Student: The target is the lysine biosynthesis protein LysW from a Planctomycetota bacterium, possibly just one domain: MEMIRDGGKTIVCPECYAHLHLPEPVKEGQEIECQQCRVLVVIQRINGKLTPVARKPKDADEDKTW

The starting binder is a nanobody: QVQLVESGGGLVQAGGSLRLSCAASGFISSNSNMYWYRQAPGKEREWVAAIILEIDLTRYADSVKGRFTISRDNAKNTVYLQMNSLKPEDTAVYYCNVENELSYDYVESYWGQGTQVTVSA

Where do they meet?

Tutor: Numbering each chain sequentially, the binder's CDR1 and CDR2 cover target E15 to A18, its framework meets target Q36 to R38, and CDR3 reaches target R5, D6 and H19. Every structure and binding effect here comes from a prediction model, not from measurement.

Student: What does Y to W at position 35 do?

Tutor: Binder Y35 hydrogen-bonds to the target backbone at C16, Y17 and A18. The ranking is essentially unchanged, so the parent sequence stays. W35 keeps the C16 bond and packs against Y17 and A18, perhaps an even trade.

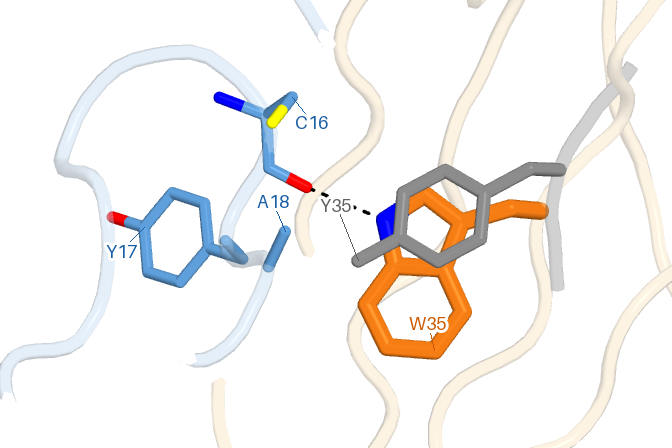
Y to W at position 35 beside target C16, Y17 and A18, with the old side chain gray, the new orange and the target blue. In every panel, a dashed line is a polar contact in that particular model; the discussion ignores those that don't recur across predictions.

Student: And I to V at position 52, E to Q at 99, Y to E at 104 and V to N at 107?

Tutor: I52 rests on target Y17, E99 grazes Y17 to H19, Y104 lies against E2 and R5, and V107 against H19. Predicted affinity is much higher, and this becomes the parent sequence. Q99 hydrogen-bonds to target Q36, and the E104 backbone to T10 and H21. These bonds may outweigh E104's like charge near target D6, though no substitution is isolated.

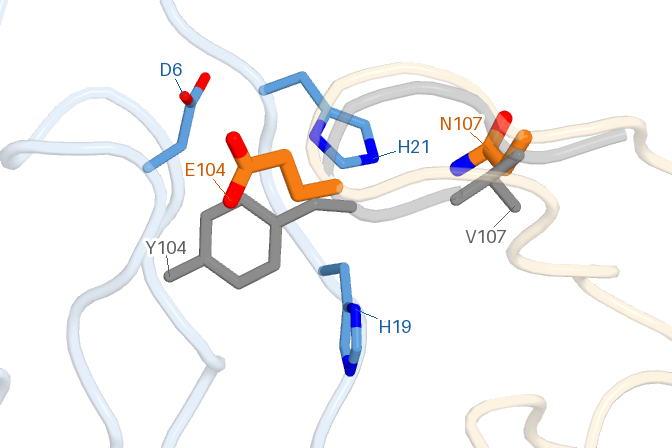
Y to E at position 104 and V to N at 107, with target D6, H19 and H21.

Student: What about Y to L at position 35?

Tutor: Y35 now bonds to the backbone of target C16 and A18 and contacts Q36. The variant ranks far lower, with no reliable pose. Leucine cannot make those bonds, which may matter here.

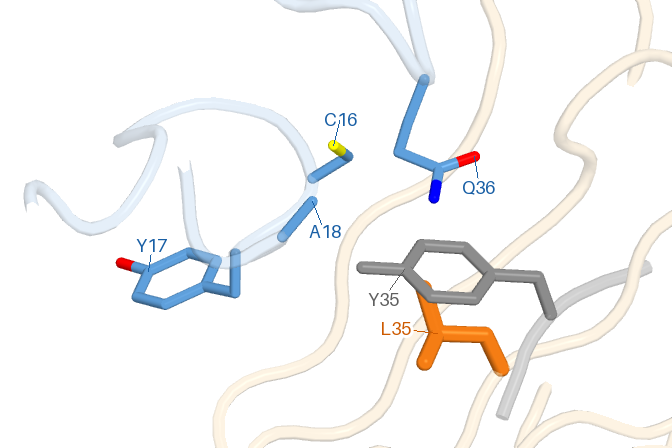
Y to L at position 35, with target C16, Y17, A18 and Q36.

Student: Y to I at position 35, N to S at 97 and E to A at 101?

Tutor: Besides Y35's contacts, N97 bonds to target Q36 and E101 to H21. The modelled interface deteriorates. None of the replacements keeps its hydrogen bonds, a plausible shared cause.

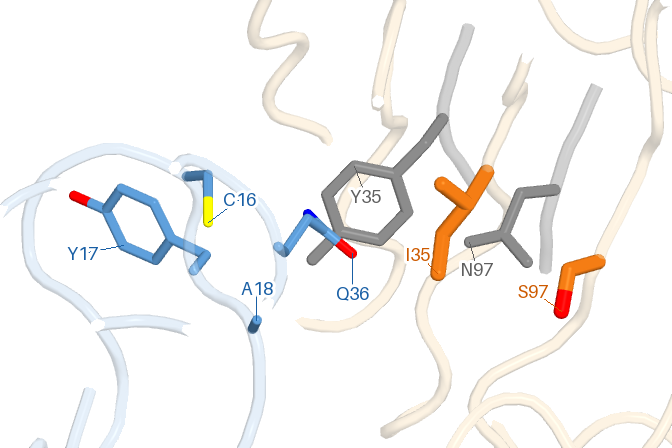
Y to I at position 35 and N to S at 97, with target C16, Y17, A18 and Q36.

Student: N to I at position 31?

Tutor: N31 only brushes target H19. Predicted affinity is much lower. I31 makes no lasting contact, and binder E54 loses a salt bridge to target R5, so the effect may be indirect.

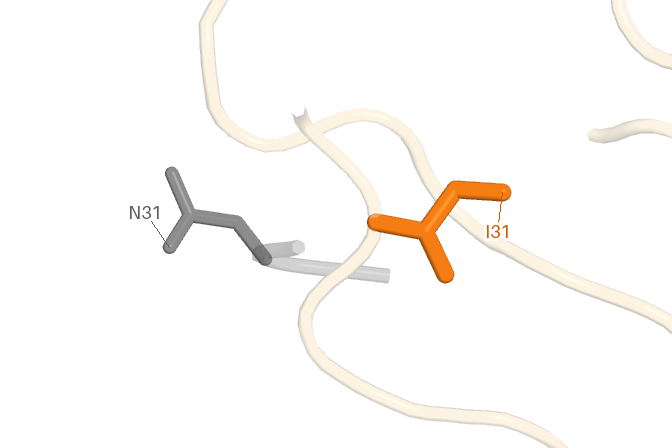
N to I at position 31 of the binder.

Student: E to K at position 54, Q to E at 99, E to Y at 104 and N to V at 107?

Tutor: E54 pairs with target R5, Q99 bonds to Q36, E104 to T10 and H21, and N107 skims H19 and H21. This underperforms badly in silico, without a dependable pose. Three earlier substitutions are undone, and lysine might repel R5.

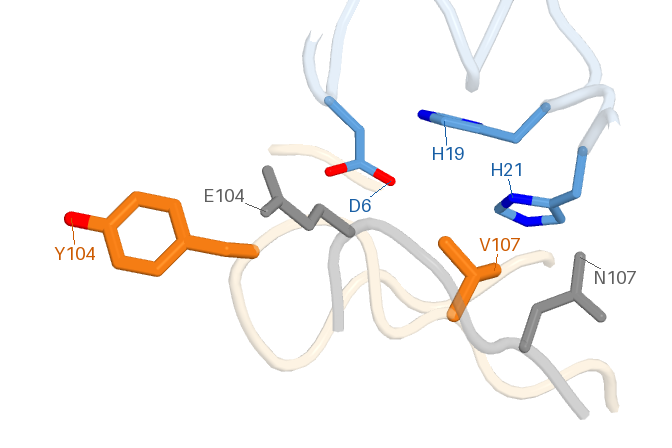
E to Y at position 104 and N to V at 107, with target D6, H19 and H21.

Student: V to I at position 52, D to G at 56 and Q to E at 99?

Tutor: V52 touches target Y17, D56 nothing consistently, and Q99 bonds to Q36. The modelled interaction gets weaker. I52 still meets Y17, but E99 hardly reaches Q36, suggesting the amide matters.

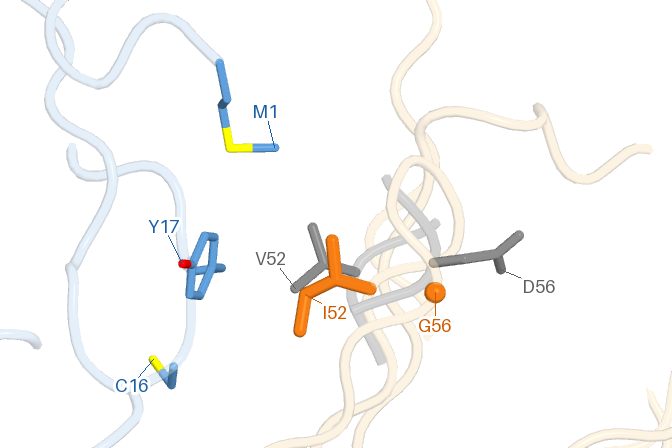
V to I at position 52 and D to G at 56, with target M1, C16 and Y17.

Student: E to D at position 101?

Tutor: E101 lies on target H19 and bonds to H21. The variant ranks lower. D101 keeps H19 but loses H21, probably because it is shorter, and binder N97 loses its bond to target Q36.

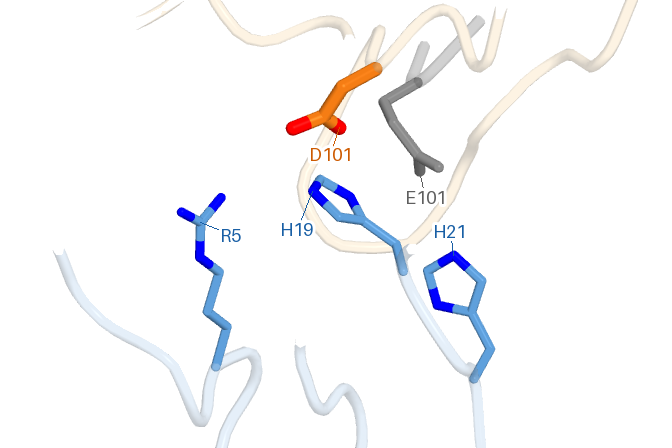
E to D at position 101, with target R5, H19 and H21.

Student: V to I at position 52, I to L at 55, Q to E at 99 and N to V at 107?

Tutor: V52 meets target Y17, I55 meets M1, Q99 holds Q36, and N107 skims the histidines. The modelled interface deteriorates sharply. L55 moves to Y17 and E99 to H19, so losing hold of Q36 may contribute.

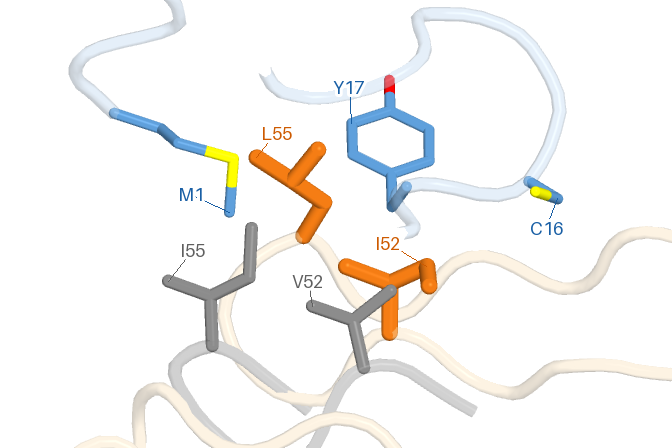
V to I at position 52 and I to L at 55, with target M1, C16 and Y17.

Student: M to R at position 34, with V to I at 52, Q to E at 99 and N to V at 107?

Tutor: M34 has no stable target contact, and the others sit as before. Predicted affinity is far lower. R34 makes no contact either, and E99 again turns to target H19, pointing toward the substitutions shared with the previous round.

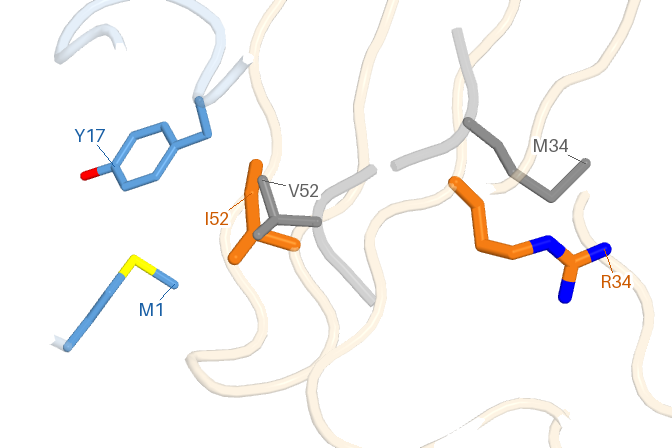
V to I at position 52 and M to R at 34, with target M1 and Y17.

Student: N to I at position 31, M to R at 34 and D to A at 105?

Tutor: N31 brushes target H19, M34 makes no contact, and D105 sits near the like-charged D6. This outperforms the parent sequence in silico and replaces it. Alanine removes a likely repulsion, and binder E104 gains a bond to the backbone of target D6. Credit remains shared, and the contacts don't explain why I31 is now tolerated.

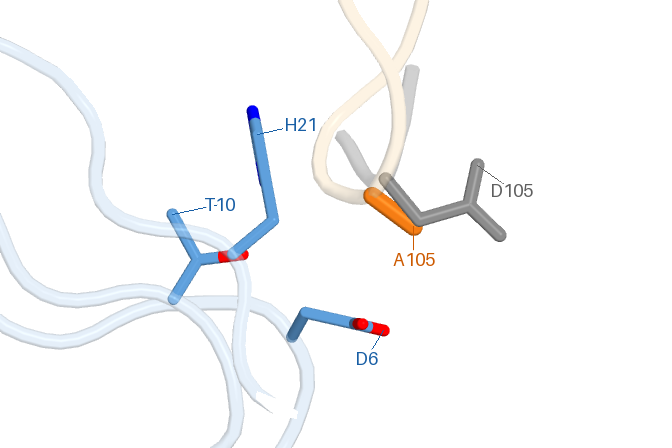
D to A at position 105, with target D6, T10 and H21.

Student: V to I at position 52, Q to E at 99 and A to D at 105?

Tutor: V52 contacts target Y17, Q99 bonds to Q36, and A105 lightly touches D6, T10 and H21. The design ranks lower. Both the Q36 bond and E104's bond to D6 disappear, and D105 presumably repels D6 again.

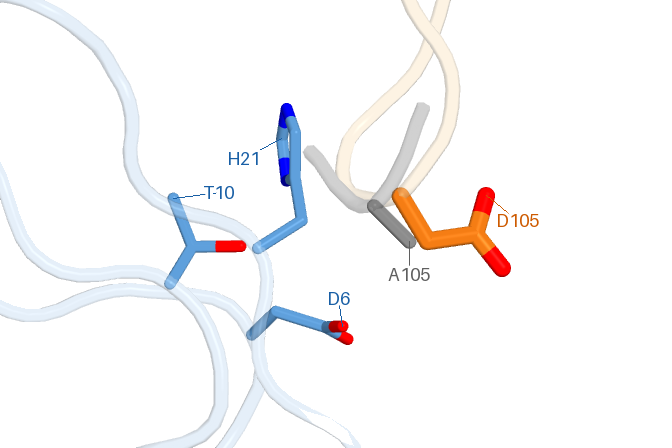
A to D at position 105, with target D6, T10 and H21.

Student: Y to V at position 35?

Tutor: Y35 packs against target C16 and A18 and bonds to their backbone. The modelled interaction gets stronger, giving a new parent sequence. V35 rests on target Q36, as does binder W47, while binder R59 gains target C16. Tyrosine's bonds are thus dispensable here. A small side chain may let neighbours settle closer, though leucine and isoleucine were tried in a different parent sequence.

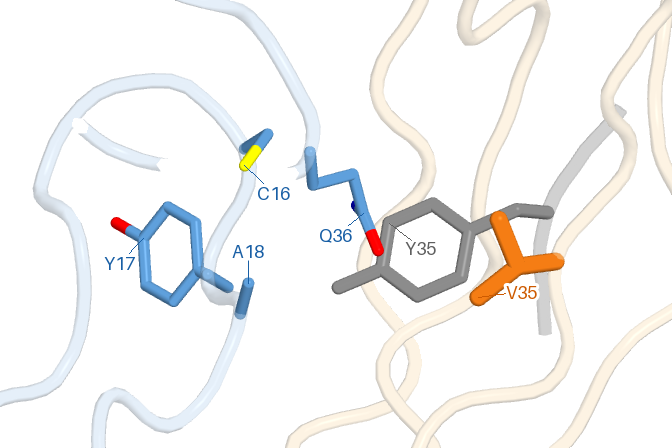
Y to V at position 35, with target C16, Y17, A18 and Q36.

Student: R to W at position 59, E to H at 101, E to Y at 104 and A to N at 105?

Tutor: R59 forms a salt bridge with target E15, E101 and A105 bond to H21, and E104 to D6 and T10. Predicted affinity is much lower, and the pose is uncertain. Disturbing two polar patches together may be too much.

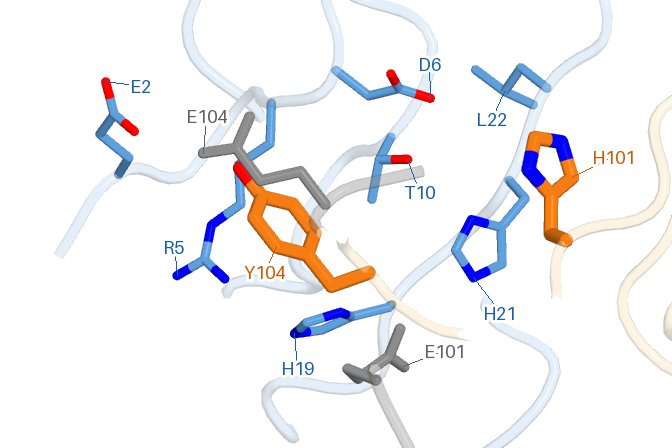
E to Y at position 104 and E to H at 101, with target residues including R5, D6, H19 and H21.

Student: N to K at position 33, V to Y at 52 and L to V at 57?

Tutor: All three contact target Y17, N33 through a bond to its backbone. The variant ranks far lower and has no trustworthy pose. Larger residues at 33 and 52 may crowd Y17.

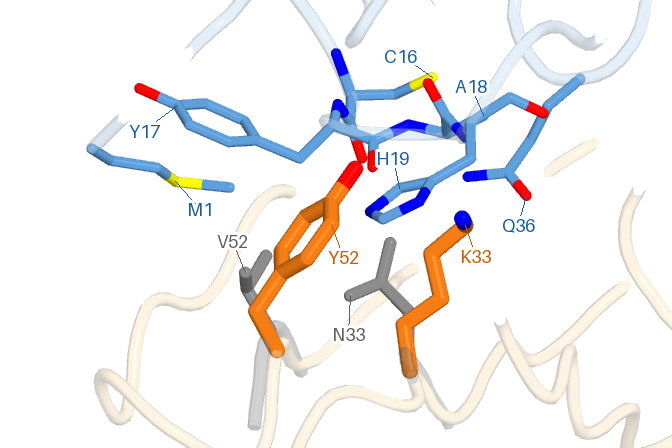
V to Y at position 52 and N to K at 33, with target M1, C16 to H19 and Q36.

Student: I to E at position 31, N to L at 33, R to M at 59 and E to N at 104?

Tutor: I31 grazes target R5 and H19, N33 bonds to Y17, R59 to E15, and E104 to D6 and T10. This underperforms heavily in silico, with no convincing pose. Leucine and methionine cannot replace those side-chain bonds, a possible cause.

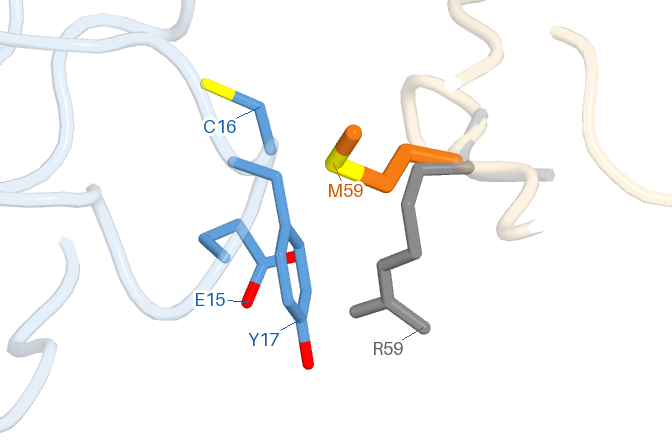
R to M at position 59, with target E15, C16 and Y17.

Student: A to M at position 50, V to I at 52 and Y to P at 106?

Tutor: A50 just reaches target C16 and Q36, V52 meets Y17, and Y106 brushes H21. The modelled interface deteriorates greatly. M50 presses on C16, the pose shifts, and binder W47 loses target C16 and C37. Methionine's bulk or proline's rigidity could be responsible.

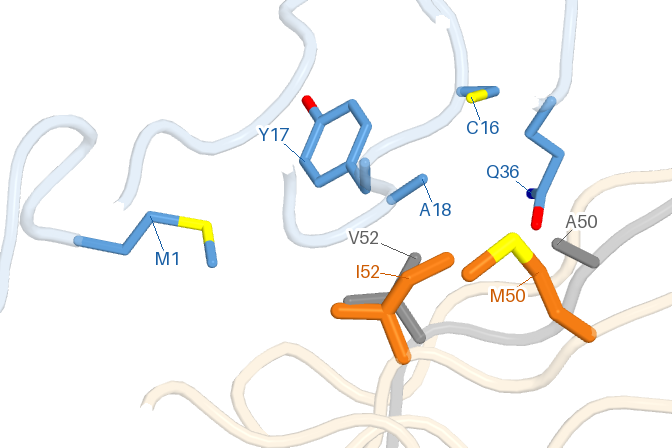
V to I at position 52 and A to M at 50, with target M1, C16, Y17, A18 and Q36.

Student: Which design is best overall?

Tutor: The one from round 13, which ranks far above the start and has a confidently predicted interface: QVQLVESGGGLVQAGGSLRLSCAASGFISSISNRVWYRQAPGKEREWVAAIVLEIDLTRYADSVKGRFTISRDNAKNTVYLQMNSLKPEDTAVYYCNVQNELSEAYNESYWGQGTQVTVSA

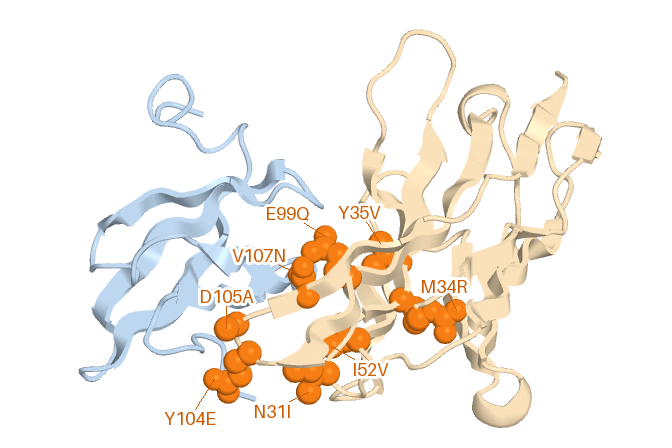
The final complex, with the target pale blue, the binder pale orange and side chains differing from the start as orange spheres.

Student: So what does this target want?

Tutor: The predictions favor aliphatic binder residues at 52, 55 and 57 around target Y17, with N33 bonding to its backbone. Near target C16 and Q36, they favor compact V35 and A50 beside aromatic W47 and Y37. Binder E44, E54, R59 and D62 supply opposite charges to target R38, R5, E15 and K56. In CDR3, they favor the reach of E101 toward target H21, with E104, small A105 and polar N107 along target D6, T10 and H21.

They disfavor shortening binder 101 and, on evidence from combined substitutions only, acids at 99 or 105, extra bulk at 50 or 52, and giving up the polar contacts at 33 and 59.